Biochemist: A tryptophan sits on a helix of our target, LptC, a lipopolysaccharide export protein from Saccharospirillum.

Target: MAIWSRRLLWAAALGVLAWVIWWQPVDRERLTTDRLDLPENPPDLYIQQLNQTRFDETGQPVMRTRADTLAYYEADEESLITEPVVNLLNDDPNRSDWRIVSRTATLYNNGDTLFEQDVVVREQTNDMPSVLETEWLKVEQDGAFATTPRPVKLTQGPQIATGVGMDAVLAGDDPVITLKSEVAIRYEADSP

Starting minibinder: VVLDVADLDAPDGYEFLFAYADGDNKVAVWRPADDDPDSPYDPTYARYLNGNTLTEAYIFRRKA

Backbone model:
Amino acid sequence: MAIWSRRLLWAAALGVLAWVIWWQPVDRERLTTDRLDLPENPPDLYIQQLNQTRFDETGQPVMRTRADTLAYYEADEESLITEPVVNLLNDDPNRSDWRIVSRTATLYNNGDTLFEQDVVVREQTNDMPSVLETEWLKVEQDGAFATTPRPVKLTQGPQIATGVGMDAVLAGDDPVITLKSEVAIRYEADSP
Amino acid sequence: VVLDVADLDAPDGYEFLFAYADGDNKVAVWRPADDDPDSPYDPTYARYLNGNTLTEAYIFRRKA
Repeated sequence: MAIWSRRLLWAAALGVLAWVIWWQPVDRERLTTDRLDLPENPPDLYIQQLNQTRFDETGQPVMRTRADTLAYYEADEESLITEPVVNLLNDDPNRSDWRIVSRTATLYNNGDTLFEQDVVVREQTNDMPSVLETEWLKVEQDGAFATTPRPVKLTQGPQIATGVGMDAVLAGDDPVITLKSEVAIRYEADSP
Repeated sequence: VVLDVADLDAPDGYEFLFAYADGDNKVAVWRPADDDPDSPYDPTYARYLNGNTLTEAYIFRRKA
């Protein structure tokens, strides 16, 4: 079970990496030179303008991921991602899409993704969108679970909840969010 | 949606390089028509379909 899940988690990302590696026989003599617009440590594989769409079995898109850059480091088996934008698409017209953005993300070899720096998770609705803000958010189980040990601010309209640490179960019909400690809930009236 | 990745339009300034299909994987790769031999990277554009996941990206593999 776990072996199959790990292979499925890496299917899309490994496919692109495998084709680039496999197609070009390695000649590493020239790879030690200039780094123009690269990260400080030169990556083994560098991707720009990443655009990925996952479809369900009926052909409907369920997730879109964009990123400005992705730098893969074979020694660490990790990818460093800049300006990620993840859109979680809902096929139910009564349910909202969701968007995750941050400054950076790390993609681990098991498919887990760690979003860092100015992390914002926003419900895509015009009617009192739910917004979660934090500095560190790890998304696991192919997007079905998210967690952070850091401070979290949740807003929806005039309602504000804060806490330190959070778990979110996202796989069901409705998200289940648990704030772990220092929980404060307040209502800010919007009166002129 | 299952796409034949080789039938999609190329980015401007890129020419078709190759396509490959193996089981659930389909890939098409394009290269710039004008390459930069001084660049430390080989640029490509790729569309990759693995099962139900379509990936499109500019991919830069370090030259040897």

How do they meet?

Structural biologist: That target residue, Trp19, lies against binder Tyr20, Val27 and Tyr48, while the binder's last strand pairs with the target strand around Tyr46 to Phe55. All structures and binding changes here are computed by a model, not measured.

Biochemist: The first mutant changes the binder by L8V, E56D and F60Y. Leu8 has no steady contact, Glu56 pairs backbones with target Asn51, and Phe60 rests on target Tyr46 and Gln48. Is it predicted to be a stronger binder?

Structural biologist: Yes, predicted stronger, and it becomes the working design. Tyr60 also reaches target Leu36 and hydrogen-bonds to Gln48. Its hydroxyl may help, though no change is isolated.

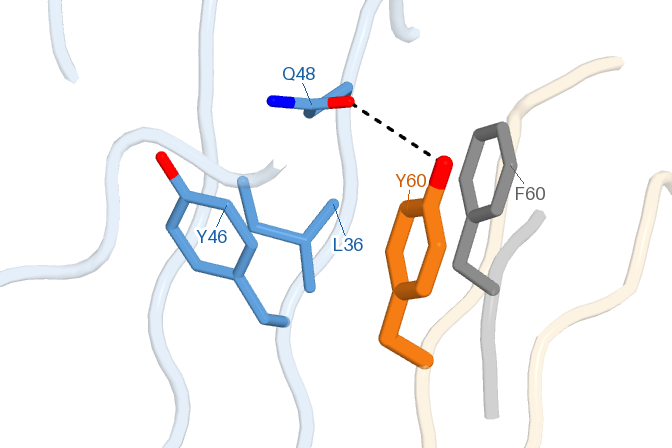
F60Y beside target Leu36, Tyr46 and Gln48, with the old side chain gray, the new orange and the target blue. These views use one predicted model apiece and draw its polar contacts as dashes; the text goes by what most predictions agree on, which may be fewer bonds.

Biochemist: Next, Y60L and R61H alter that tyrosine and an arginine lying against target Leu45. Do they strengthen modelled binding?

Structural biologist: No, predicted binding weakens. The pose shifts, Leu60 lacks the hydrogen bond to Gln48, and His61 only grazes Leu45, perhaps for want of reach.

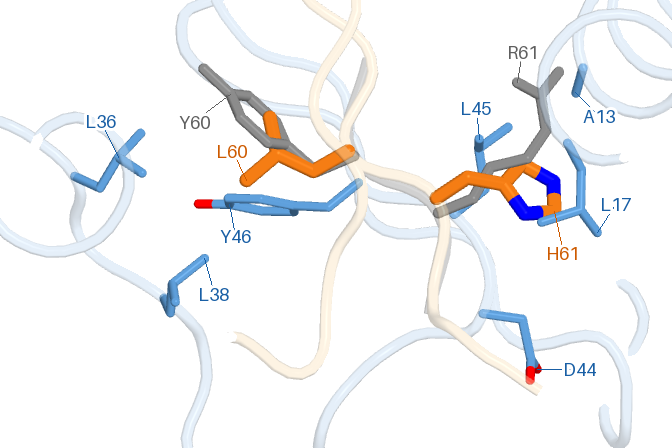
Y60L and R61H near target Leu45 and Tyr46, with the old binder laid onto the new pose.

Biochemist: Take D36L, Y41P and R62A. In that order, the old residues touch target Thr32, Pro43 and Asp44. Is it predicted to bind more tightly, and so worth synthesizing?

Structural biologist: No, it is expected to bind far worse. No reliable pose emerges; proline may disrupt the binder's strand.

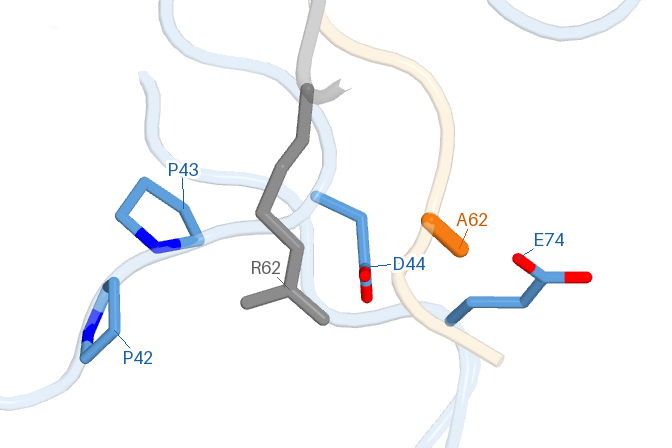
R62A near target Pro42 and Asp44, laid onto the earlier pose.

Biochemist: With D35E, P43D and L54Q, binder Asp35 and Pro43 start against target Leu31, and Leu54 pairs with target Thr53. Is a stronger binder expected?

Structural biologist: No, predicted weaker. Gln54 still pairs, but the other two leave Leu31, so lost nonpolar contact may matter.

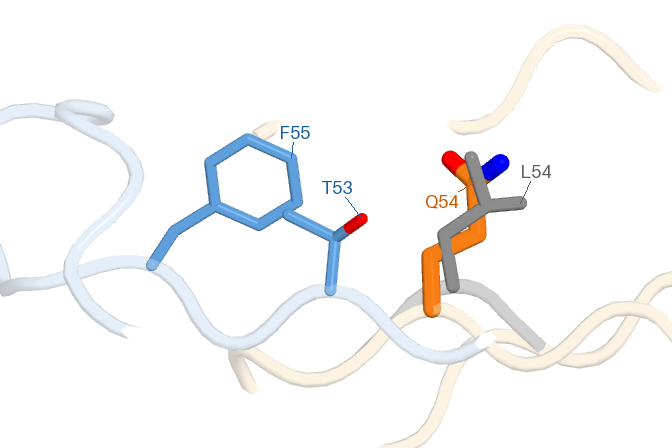
L54Q beside target Thr53 and Phe55.

Biochemist: N52Y, T53Y and A57Y replace residues touching target Phe55, Gln52 and Leu50, respectively. Does that strengthen computed binding?

Structural biologist: No, predicted binding falls sharply, and the placement becomes uncertain. The rings may crowd the paired strands.

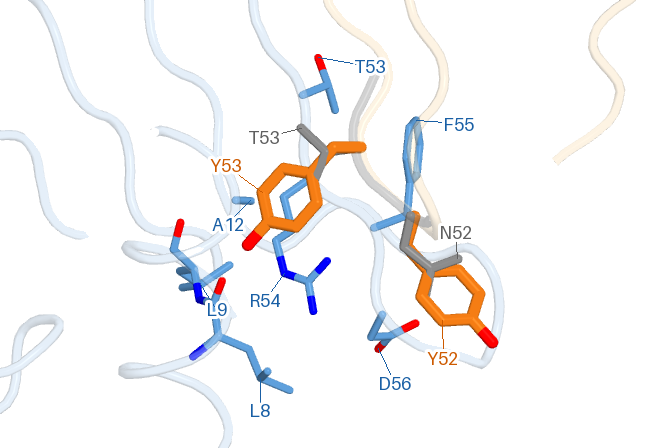
N52Y and T53Y near target Ala12 and Phe55, laid onto the earlier pose.

Biochemist: Now L3V and F18Y. Leu3 has no lasting contact, and Phe18 rests on target Trp23 and Pro25. Worth making?

Structural biologist: Yes, likely: predicted binding improves, and both carry forward. Tyr18 merely brushes that loop, but binder Val1, Asn25 and Thr53 gain contact with target Phe55, Trp19 and Val16. Any benefit may be indirect.

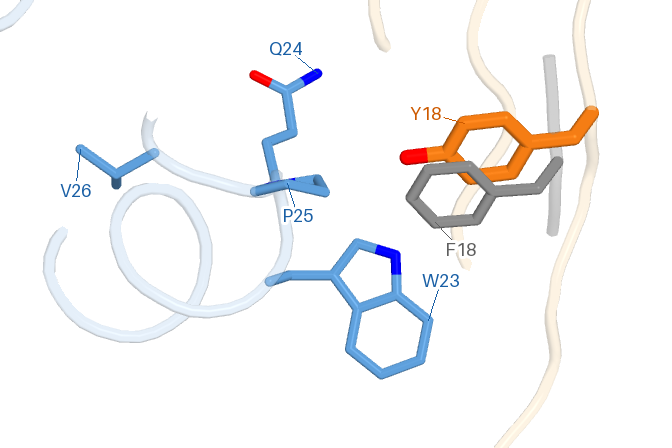
F18Y beside target Trp23, Gln24 and Pro25.

Biochemist: What about D38P, D56G and Y58Q? Asp38 is off the interface, Asp56 pairs with target Asn51, and Tyr58 covers target Gln48 and Gln49. Is it predicted to be stronger?

Structural biologist: No, predicted far weaker, without a trustworthy pose. Glycine may loosen the strand, and glutamine lacks the ring's flat surface.

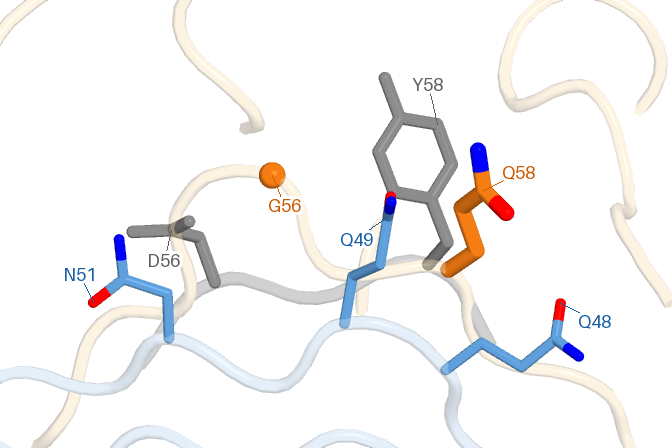
Y58Q and D56G near target Gln48, Gln49 and Asn51.

Biochemist: A57S, Y58L and R62E alter the contacts with target Leu50, the glutamines, and Asp44. Do they strengthen predicted binding?

Structural biologist: No, modelled binding is much weaker, with no settled pose. Glu62 could repel Asp44.

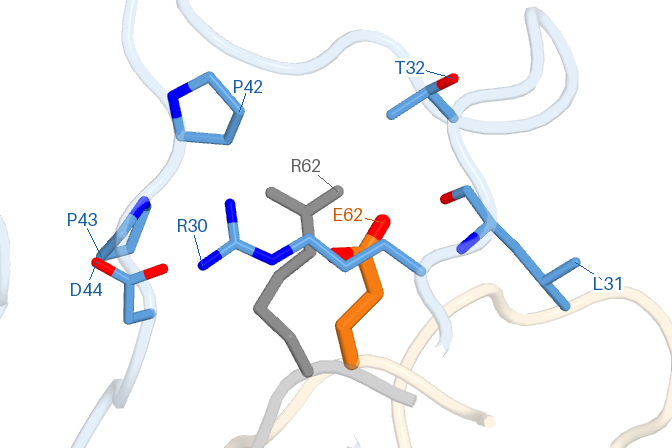
R62E near target Pro42 and Asp44, laid onto the earlier pose.

Biochemist: Consider T55V, D56H and A57N. Thr55 hydrogen-bonds to target Gln52, and the next two meet Asn51 and Leu50. Worth synthesizing?

Structural biologist: No, it is predicted to bind far worse, and the docking is unreliable. Valine lacks threonine's hydroxyl, and asparagine may fit poorly against Leu50.

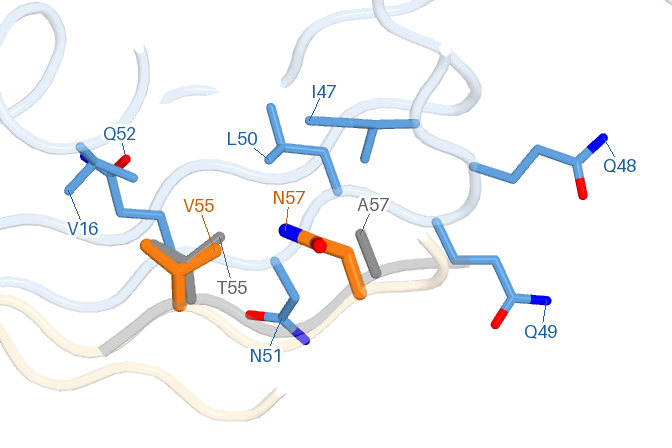
A57N and T55V near target Leu50 and Gln52.

Biochemist: Then D38S, A57L and Y60E, at the noncontacting aspartate, the alanine against Leu50 and the tyrosine on Tyr46. Is a stronger binder expected?

Structural biologist: No, predicted much weaker, with no dependable pose. Leucine may be too bulky, and glutamate gives up aromatic packing.

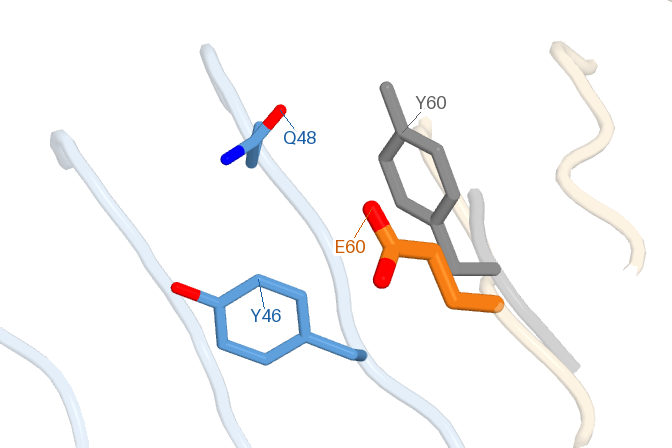
Y60E near target Tyr46 and Gln48, laid onto the earlier pose.

Biochemist: Next come A46Y, Y48L and R61K. Binder Ala46 has no steady partner, Tyr48 touches target Trp19 and Val20, and Arg61 hydrogen-bonds to target Val20, Ile21 and Gln24. Does modelled binding strengthen?

Structural biologist: No, predicted binding drops steeply. The new tyrosine reaches Trp19, but Leu48 loses Val20 and Lys61 keeps only Leu45. Lysine probably cannot reproduce arginine's spread of hydrogen bonds.

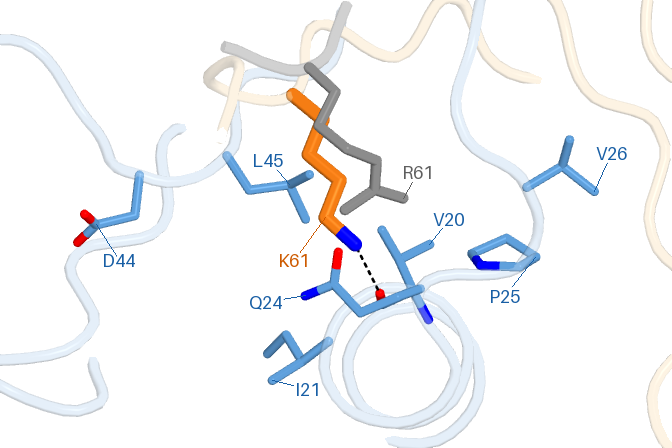
R61K near target Val20, Ile21, Gln24 and Leu45.

Biochemist: Y18F, A57V and Y58F affect residues skimming Trp23, touching Leu50 and covering the glutamines. Worth making?

Structural biologist: No, predicted binding is far worse; the model finds no convincing pose. Phe18 was tolerated earlier, so suspicion falls on the strand changes.

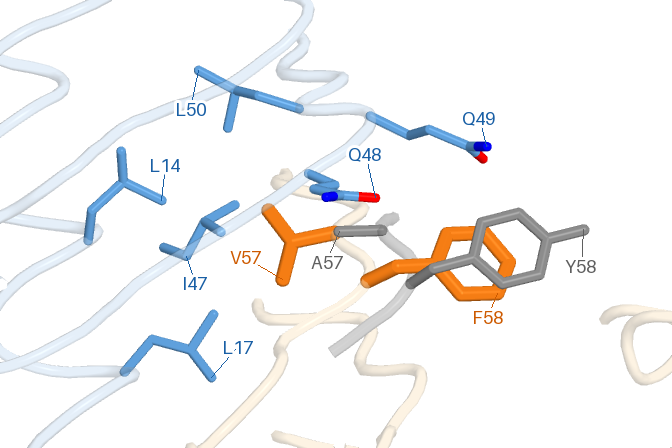
A57V and Y58F near target Gln48, Gln49 and Leu50.

Biochemist: Now L17D, Y18G and Y58F. Leu17 has no steady contact, and the tyrosines sit as before. Is this mutant predicted to be stronger?

Structural biologist: Yes, predicted stronger, and it becomes the working design. Asp17 and Gly18 make no lasting contact and Phe58 keeps the tyrosine's, so contacts don't explain the gain. It does implicate Val57 in the previous mutant.

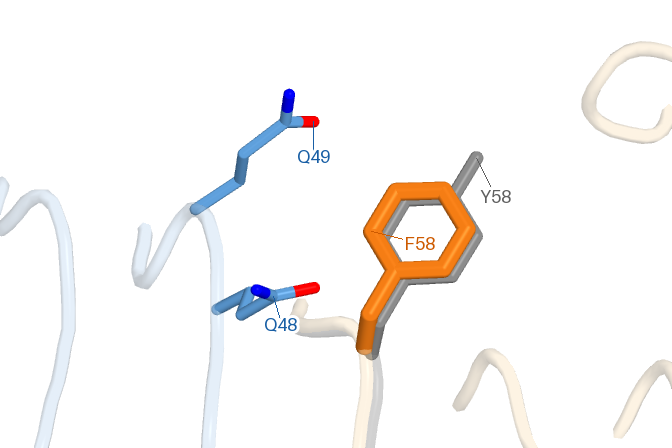
Y58F beside target Gln48 and Gln49.

Biochemist: A19L, D56E and A57G change a noncontacting alanine and the partners of Asn51 and Leu50. Do they strengthen computed binding?

Structural biologist: No, predicted binding stays about the same, so the working design stands. Glu56 still pairs, and Gly57 just grazes the target strand. Position 57 seems to tolerate shrinking better than growing.

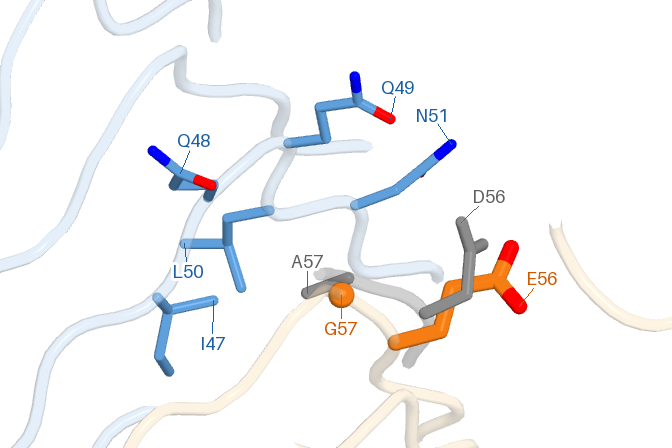
A57G and D56E beside target Ile47 through Asn51.

Biochemist: Take Y41K, D56M and R61V, whose original residues hydrogen-bond to the target backbone at Pro43, Asn51 and Trp23. Worth synthesizing?

Structural biologist: No, it is expected to bind far worse, with no secure placement. Valine cannot supply arginine's side-chain bonds, which may contribute.

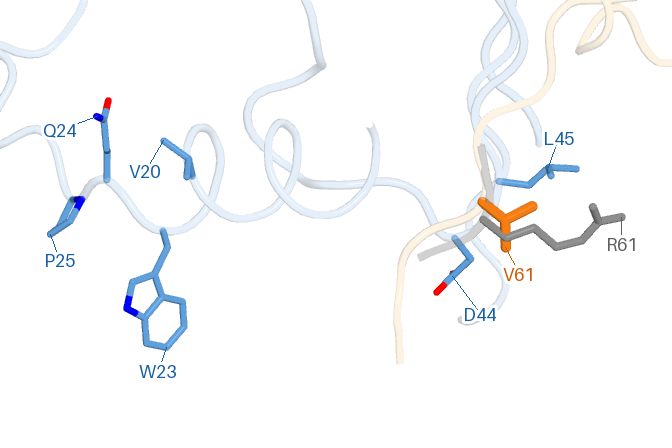
R61V near target Trp23, Gln24 and Leu45.

Biochemist: Y41H, Y48L and L54E replace the partners of target Pro43, Trp19 and Thr53. Is a stronger binder expected?

Structural biologist: No, predicted far weaker. The pose moves, His41 loses Pro43, and Leu48 keeps Trp19 but trades Val20 for Gly15 and Val16. The tyrosines may hold the binder's orientation.

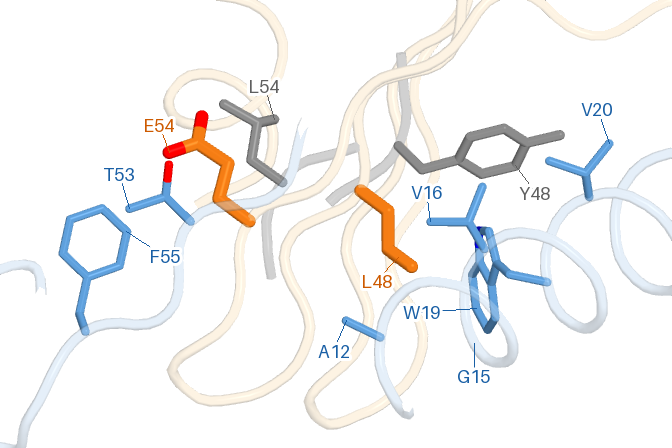
Y48L and L54E near target Val16, Trp19 and Thr53.

Biochemist: And P40H, R61W and R62L? Pro40 has no steady contact, Arg61 bonds to Trp23, and Arg62 forms a salt bridge with Asp44. Does modelled binding strengthen?

Structural biologist: No, predicted binding weakens. In a shifted pose, Trp61 touches target Gln24 and Arg28, and Leu62 touches target Leu38 and Pro43. That packing apparently cannot replace the polar bonds.

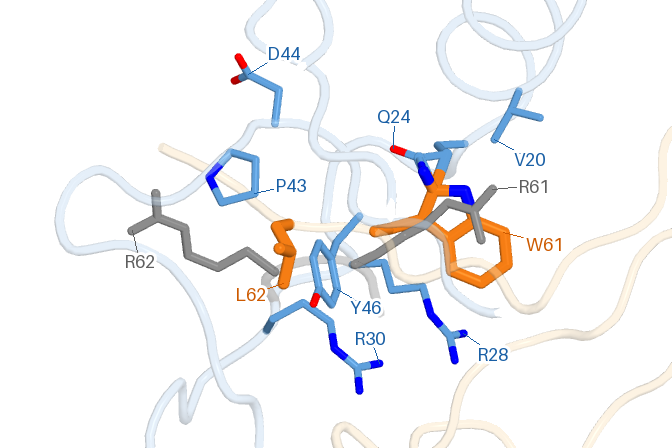
R61W and R62L near target Gln24, Arg28, Pro43 and Asp44.

Biochemist: Which design is best overall?

Structural biologist: The one carrying L3V, L8V, L17D, F18G, E56D, Y58F and F60Y. Its interface is modelled confidently, and its predicted binding is far better than at the start.

Its sequence: VVVDVADVDAPDGYEFDGAYADGDNKVAVWRPADDDPDSPYDPTYARYLNGNTLTDAFIYRRKA

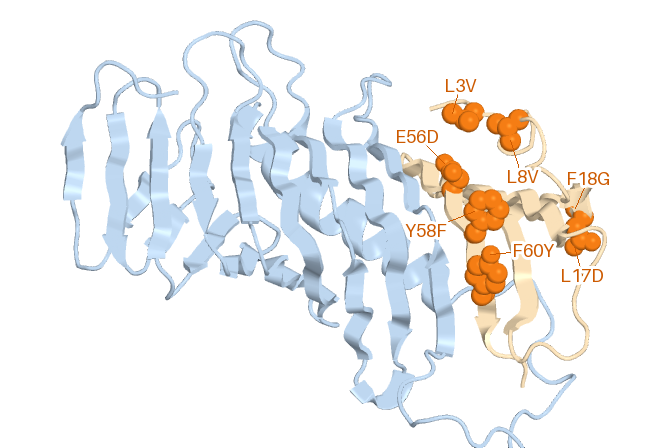
The final complex, target pale blue and binder pale orange, with changed side chains as orange spheres.

Biochemist: So what does this target want?

Structural biologist: The predictions favor binder residues 52 to 62 pairing along the target from Phe55 to Asp44. They favor an acidic residue at 56, alanine or glycine at 57 near Leu50, an aromatic ring at 58 over Gln48 and Gln49, and tyrosine at 60 against Tyr46 and Gln48. Arginines suit 61, bonding to the backbone around Trp23, and 62, facing Asp44. Binder Tyr41 and Tyr48 add support at target Pro43 and Trp19.

Avoid enlarging position 57, removing those rings or replacing the arginines. Since the changes came in groups, each preference remains an inference.